# A nanobody against a YbjN domain-containing protein

The target was a YbjN domain-containing protein from Paracoccaceae.

Target sequence: MTRLALFALPFALLTTATLAQDAAPPAQLGTDPGAILEVARGFGAAQMEAADRAGRPLVTGMLNGTRYGVLMYGCDEGDGCDSVQFFATFSESGSTLEFLNQWNADKRFGSAYLQEDGDVILHYSTSIRYGVNQRNFEDTFDVWQVTLNQFVNRLSGLPDDAAR

Starting nanobody, numbered sequentially along its chain: EVQLVESGGGLVQAGGFLRLSCELRGSTSKLAAMAWFRQAPGKEREFVAGMSYSPDYAEFVKGRFTISRDNAKSTVYLQMSSLKPEDTAIYFCARISLSLDITLPALASYWGRGTQVTVSS

In silico complex, binder last:
């Protein structure tokens, strides 16, 4: 005659999250403006600027002879920042919407647009809200450096990979 | 070559007025985002007034200074009234790279050479 499984007493032992204890997280980038500045200084000259009126921190620097900035958004004391925007500005470039559209179609990183004043902005934004792996953010910065160099080459009528 | 040319500075008594002008020369670009900054000796350059779509003012000049523009002349103006000795500085015109964030000197694509404003007590 059929039935039934013994329901053992609930095992009242605390289930330890062994994977959480055994796996130290990779080194995290501090999301504060100072930590971002230190990464930038690993690639070239960089400085912290005065925050804008909205309280957004700004790092400016040089990459391969080209000035760029990193705007930081959603920065809270002690919690760091939510996101970053890498950007570079090009005045008197002579670019057209068609030229910029072709760049945007060709490249996965860094979009370019024409401002109402005729300046061209190359920019790339990413979230850092919950922290990022340190090596991954350094790689993001390297991707920005490559993207910026390729854009400058293309504006100059050179192959994207031309040595500078 | 692209130039920003300031004019209209000078010496004035406290309570007086001046009108500064800034002309954008040698560019096919529009005036879009223009700003005035000032720098007193030994101080950092500070935002005074700017205009992208609408005027914006530093708190210390609200009600005393008015920014305006004449797109046909490629010129932006700063009408200064109720001048104080504390307003003594070199006033610089700037064209701002990011039109939505006109308060940061680091975002200026071009600077004028400046015009001196001196307000005597």
């Amino acid at each position: 005659m059929t039935r039934l499984a013994l329901f053992a007493l609930p095992f009242a032992l605390l289930t330890t999250a062994t994977l959480a204890q055994d796996a130290a997280p990779p080194a995290q980038l501090g999301t504060d403006p100072g930590a971002i500045l230190e990464v930038a200084r690993g690639f070239g000259a960089a400085q912290m600027e005065a925050a804008d009126r909205a309280g957004r921190p700004l790092v400016t620097g040089m990459l391969n002879g080209t000035r760029y900035g990193v705007l930081m958004y959603g920065c809270d004391e002690g919690d760091g920042c939510d996101s970053v925007q890498f950007f570079a500005t090009f005045s008197e470039s002579g670019s057209t919407l068609e030229f910029l559209n072709q760049w945007n179609a060709d490249k996965r990183f860094g979009s370019a647009y024409l401002q109402e004043d005729g300046d061209v902005i190359l920019h790339y934004s990413t979230s850092i809200r919950y922290g990022v792996n340190q090596r991954n953010f350094e790689d993001t910065f390297d991707v920005w450096q490559v993207t910026l160099n390729q854009f400058v080459n293309r504006l100059s009528g050179l192959p994207d990979d031309a040595a500078r | 070559e692209v130039q920003l040319v300031e004019s209209g500075g000078g010496l004035v008594q406290a309570g007086g007025f001046l009108r500064l002008s800034c002309e954008l020369r040698g560019s096919t670009s529009k005036l879009a985002a223009m700003a005035w900054f000032r720098q007193a000796p030994g101080k950092e350059r500070e935002f005074v007034a700017g205009m992208s779509y609408s005027p914006d003012y530093a708190e210390f000049v609200k009600g005393r200074f008015t920014i305006s523009r004449d797109n046909a002349k490629s010129t932006v103006y700063l009408q200064m009234s109720s001048l104080k000795p504390e307003d003594t500085a070199i006033y610089f015109c700037a064209r701002i790279s990011l039109s939505l964030d006109i308060t940061l000197p680091a975002l200026a694509s071009y600077w004028g050479r400046g015009t001196q404003v001196t307000v005597s007590s």

All structures and outcomes here were computed predictions, and none was tested by experiment.

## S97H and T103W

S97H and T103W, both in CDR3, left the nanobody a stronger predicted binder. The starting design could not be placed reliably on the target, whereas here H97 lay against the target's strand residue T89 and hydrogen-bonded to it. W103 only grazed target R53. Neither change could be credited on this comparison alone, and both were kept to form the parent of the next mutant.

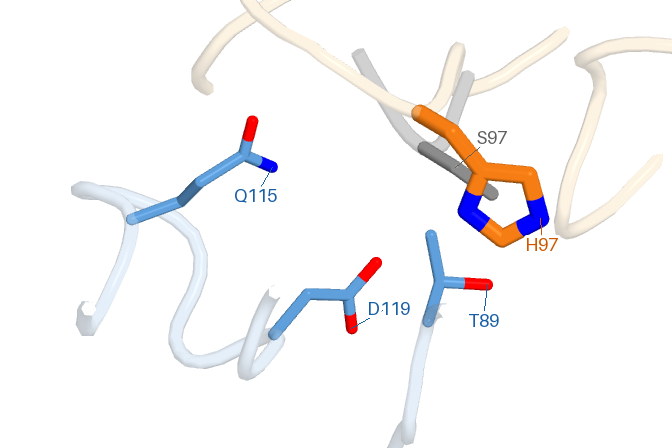
S97H beside target T89, Q115 and D119, with the old side chain gray, the new one orange and target residues blue. The close-ups each come from a single predicted structure, whose polar contacts are dashed; only those that persist from model to model count as bonds in the text.

## H97S

Once the binder reverted through H97S, the modelled complex was more stable, and this became the parent. Serine gave up the hydrogen bond to target T89 but stayed against it, and its backbone bonded to target Q115. A small residue probably let the loop sit closer. Only T103W now separated the parent from the start, so tryptophan had helped in that setting.

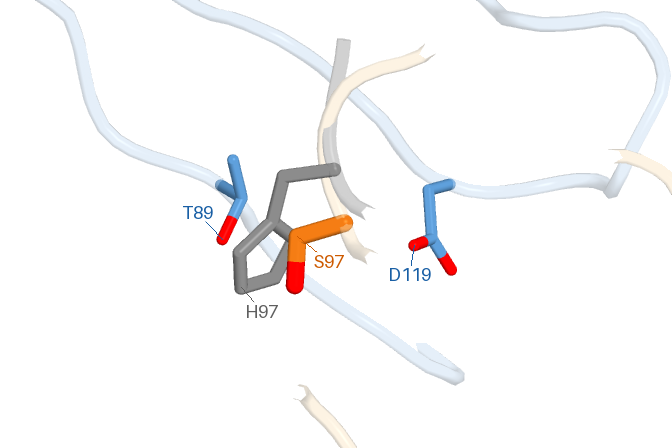
H97S with target T89 and D119.

## S109N

With S109N installed in CDR3, the binder was predicted to be superior, and the change was kept. Serine had scarcely reached the target's loop residue S91, while the longer amide hydrogen-bonded to it. Binder T28 also gained a bond to target E92, and together these apparently outweighed the contacts that binder R95 lost with target D117.

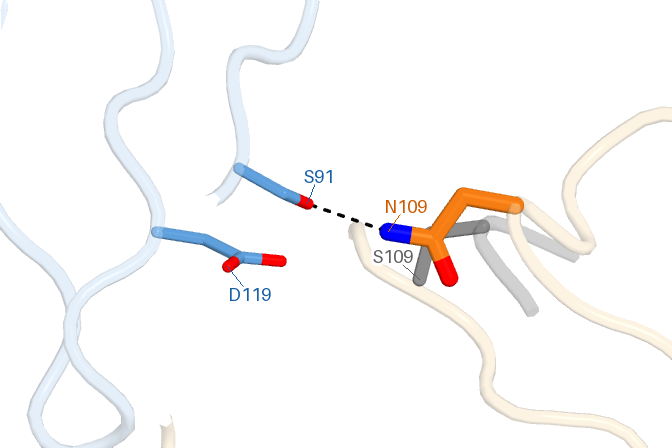
S109N with target S91 and D119.

## K30S and I102E

The K30S and I102E changes hurt predicted binding badly and were dropped. CDR1 position 30 brushed target E116 and D117 with either side chain. In CDR3, I102 had rested on target D52, R56 and L71. Glutamate formed a salt bridge with R56, but lost L71 and brought its negative charge close to D52, plausibly costing more than the bridge returned.

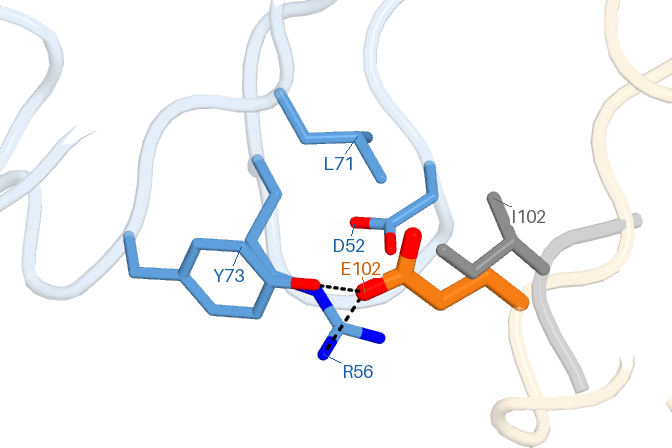
I102E with target D52, R56, L71 and Y73.

## I96V and L100F

I96V and L100F in CDR3 left a weaker predicted binder, so the parent stood. Position 96 made no lasting target contact either way. F100 settled on target L71 and F87, where leucine had made only glancing contacts, but binder L98 lost target I121 and binder T28 lost its bond to target E92. The cost could not be assigned from this pair alone.

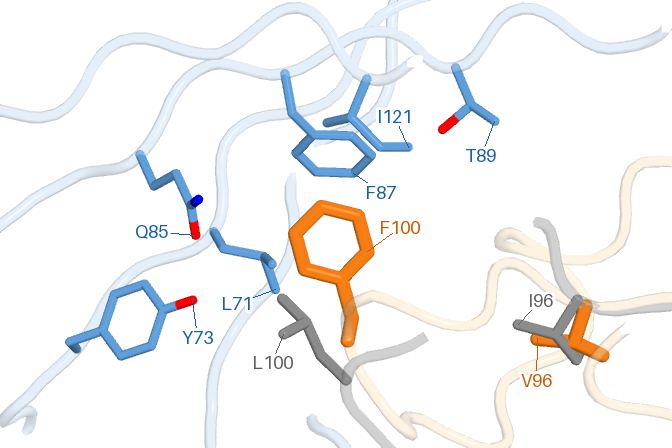
L100F and I96V, with target residues including L71, F87 and I121.

## L100H and L104Y

When CDR3 acquired L100H and L104Y, the computed complex was less stable, and neither was kept. H100 merely skimmed target Y113. Y104 retained leucine's contacts with target A51, D52 and L58, added E49 and A50, and hydrogen-bonded to the target backbone at D52 and R56. Binder I102 meanwhile lost D52, so tyrosine's gains may have come at a neighbour's expense.

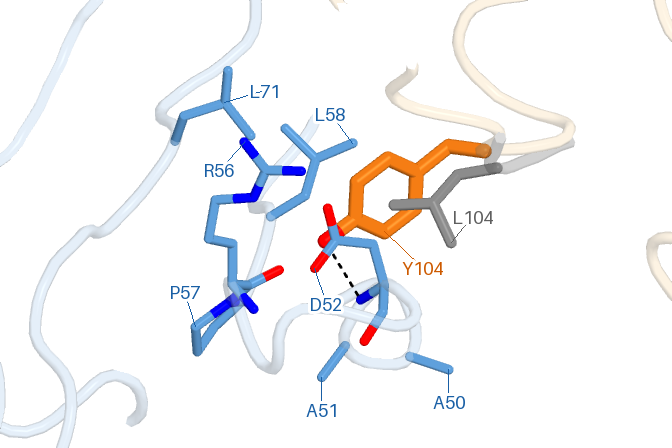
L104Y with target residues including A50, A51, D52, R56 and L58.

## S99G

Carrying S99G, the binder was predicted to be far inferior, and the parent stayed. S99 in CDR3 had held the target's strand residue Q115 through both backbone and side-chain hydrogen bonds, and glycine kept neither. Contacts also shifted across all three CDRs, suggesting that in this parent a more flexible loop settled differently.

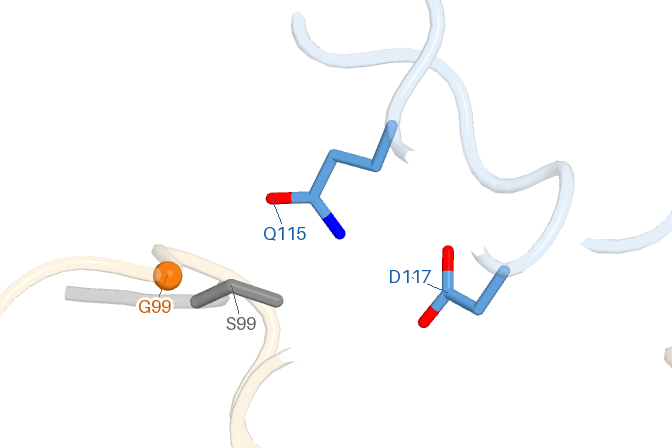
S99G with target Q115 and D117.

## I96V

The I96V change alone hurt predicted binding and was set aside. Neither residue touched the target consistently, so the contacts offered no explanation. The result did mean that phenylalanine need not have caused the earlier loss with I96V and L100F.

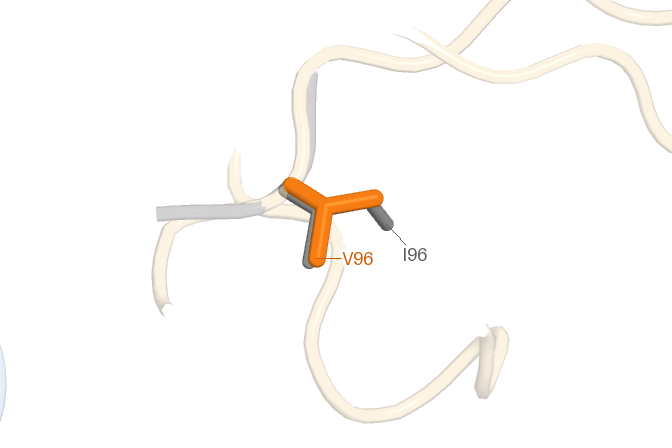
I96V, with no target residue close enough to draw.

## S29A

S29A in CDR1 left the nanobody about as good a predicted binder as its parent, which was retained. Removing the hydroxyl cost a hydrogen bond to target E92, and binder T28 lost its own, while binder K30 gained contact with target D117. Those loop hydrogen bonds seemed either cheap to lose or easily compensated.

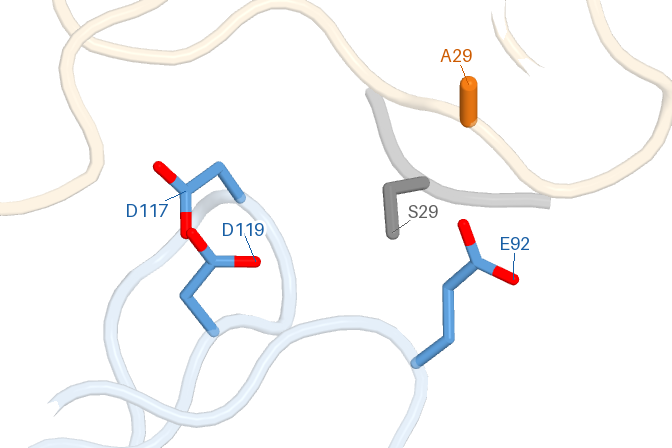
S29A with target E92, D117 and D119.

## I96V and W103T

Given I96V and W103T, the modelled complex was far more stable, and this mutant became the parent. T103 nestled against target R53, which tryptophan had only grazed, and V96 lightly touched target D117. Binder S97 gained hydrogen bonds to target Q115 and D119.

Because I96V alone had hurt the same parent, the return to threonine looked decisive. Yet tryptophan had improved the starting design, so the preference at 103 apparently depended on V96, N109 or both.

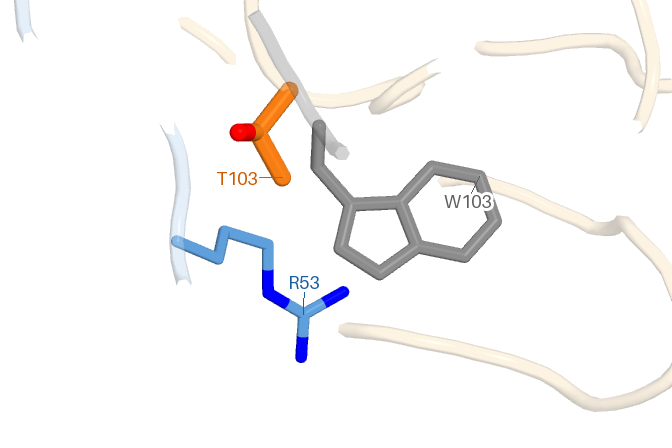
W103T with target R53.

## M34L and L100F

With M34L and L100F in place, the binder was predicted to be roughly equivalent, and neither was carried forward. Position 34 in CDR1 stayed out of the interface. The parent's L100 now lay on target F87 and T89; phenylalanine kept F87 and reached target L71 and I121. Binder S97 lost both its hydrogen bonds, perhaps offsetting the broader hydrophobic contact.

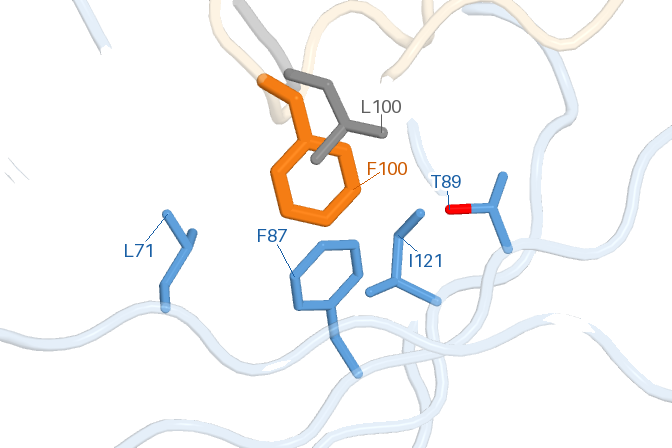
L100F with target L71, F87, T89 and I121.

## D101I

The D101I change in CDR3 sharply reduced predicted binding and was discarded. Despite lying near the like-charged target D52, aspartate had fitted against D52 and R53 and hydrogen-bonded to the R53 backbone. Isoleucine contacted target D52, R56 and L71 but could not make that bond. The polar anchor probably mattered more than relief from repulsion.

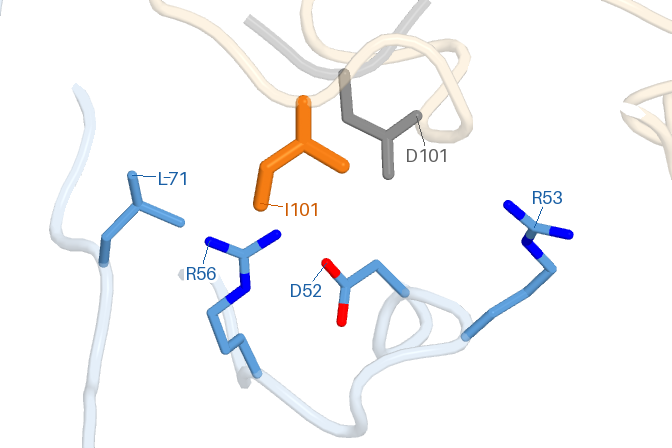
D101I with target D52, R53, R56 and L71.

## S99P and L107T

After CDR3 took on S99P and L107T, the predicted complex was far less stable, with no dependable binding orientation, and the parent stood. Proline lacks the hydroxyl and backbone NH of S99, which had bonded to target Q115. Threonine is shorter and more polar than L107, which had covered target L58 and F87. Either change could have been responsible.

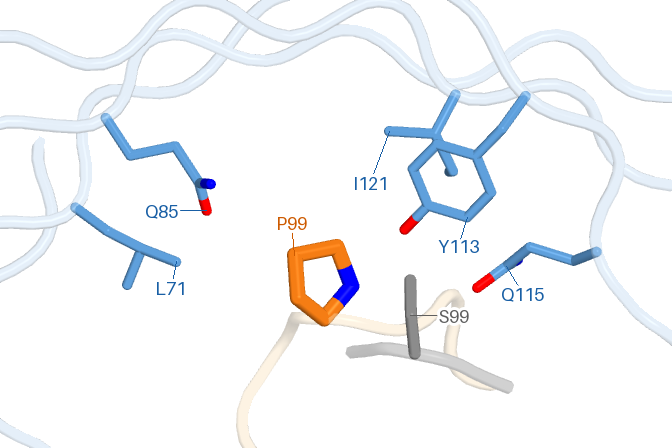
S99P with target residues including Y113, Q115 and I121.

## S99G and L100F

With S99G and L100F installed, the binder was computed to be about equal to the parent, which remained. G99 again lost the bonds to target Q115, but binder L98 now engaged Q115 through its backbone, and F100 added target I121 to F87 and T89. These contacts may have compensated for glycine, although the parent had also changed since S99G was tried alone.

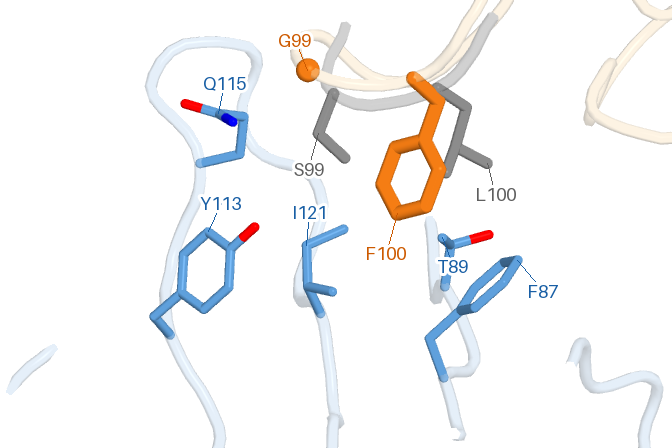
L100F and S99G with target F87, T89, Y113, Q115 and I121.

## S97Y and T103Y

The S97Y and T103Y changes greatly harmed predicted binding, and both were dropped. Y97 leaned on target T89 without serine's bonds to target Q115 and D119, and Y103 lost target R53. Binder L98 also let go of target E116 and D117. Bulky rings seemed to unseat the loop, though their separate effects were unresolved.

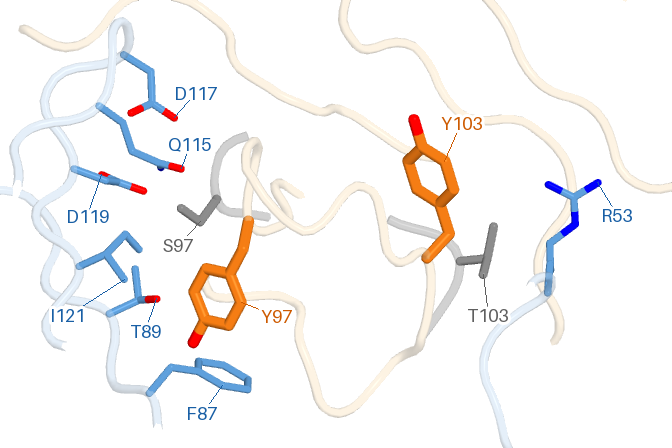
S97Y and T103Y, with target residues including R53, T89, Q115 and D119.

## R95K and T103W

R95K and T103W in CDR3 left a much weaker predicted binder and were not kept. Lysine preserved the salt bridges to target D117 and D119, but tryptophan again made only slight contact with target R53. Binder S97 and L98 lost hydrogen bonds to D119 and D117, respectively. This fitted a preference for threonine in this parent, without ruling out a cost from lysine.

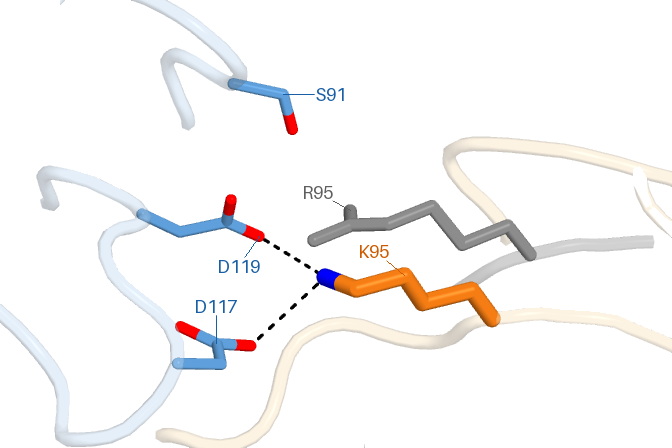
R95K with target S91, D117 and D119.

## The final design and what the target wants

The best design came from the I96V and W103T mutant. Predicted to bind far better than the start, it differed from it only by I96V and S109N.

Final sequence: EVQLVESGGGLVQAGGFLRLSCELRGSTSKLAAMAWFRQAPGKEREFVAGMSYSPDYAEFVKGRFTISRDNAKSTVYLQMSSLKPEDTAIYFCARVSLSLDITLPALANYWGRGTQVTVSS

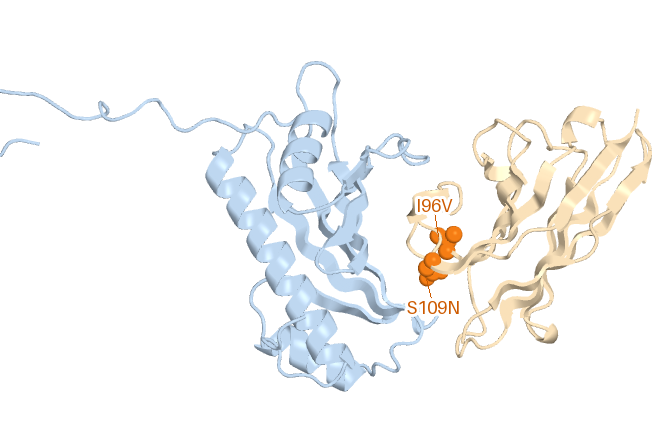
The whole final complex, with the target pale blue, the binder pale orange and side chains that differ from the start as orange spheres.

The predictions favored an interface carried by CDR3. Its polar side used R95 against the target's acidic D117 and D119, a small serine at 97 bonding to target Q115 and D119, the L98 backbone on D117, and S99 on Q115. Leucines at 100 and 107 covered target F87 and its neighbours, with phenylalanine tolerated at 100. Along the target's A50 to R53 loop, the preferred residues were a hydrogen-bonding D101, a compact T103 and an aliphatic L104. Asparagine was favored at 109, though its bond to target S91 did not persist in the final model, and valine at 96 appeared in an improvement only alongside T103.

The predictions argued against making binder position 101 hydrophobic or putting glycine at 99 without compensating contacts. Less certainly, since these came in pairs, they disfavored tyrosine at 97 or 104, proline at 99, an acid at 102, a polar residue at 107 and, in the final background, large aromatics at 103.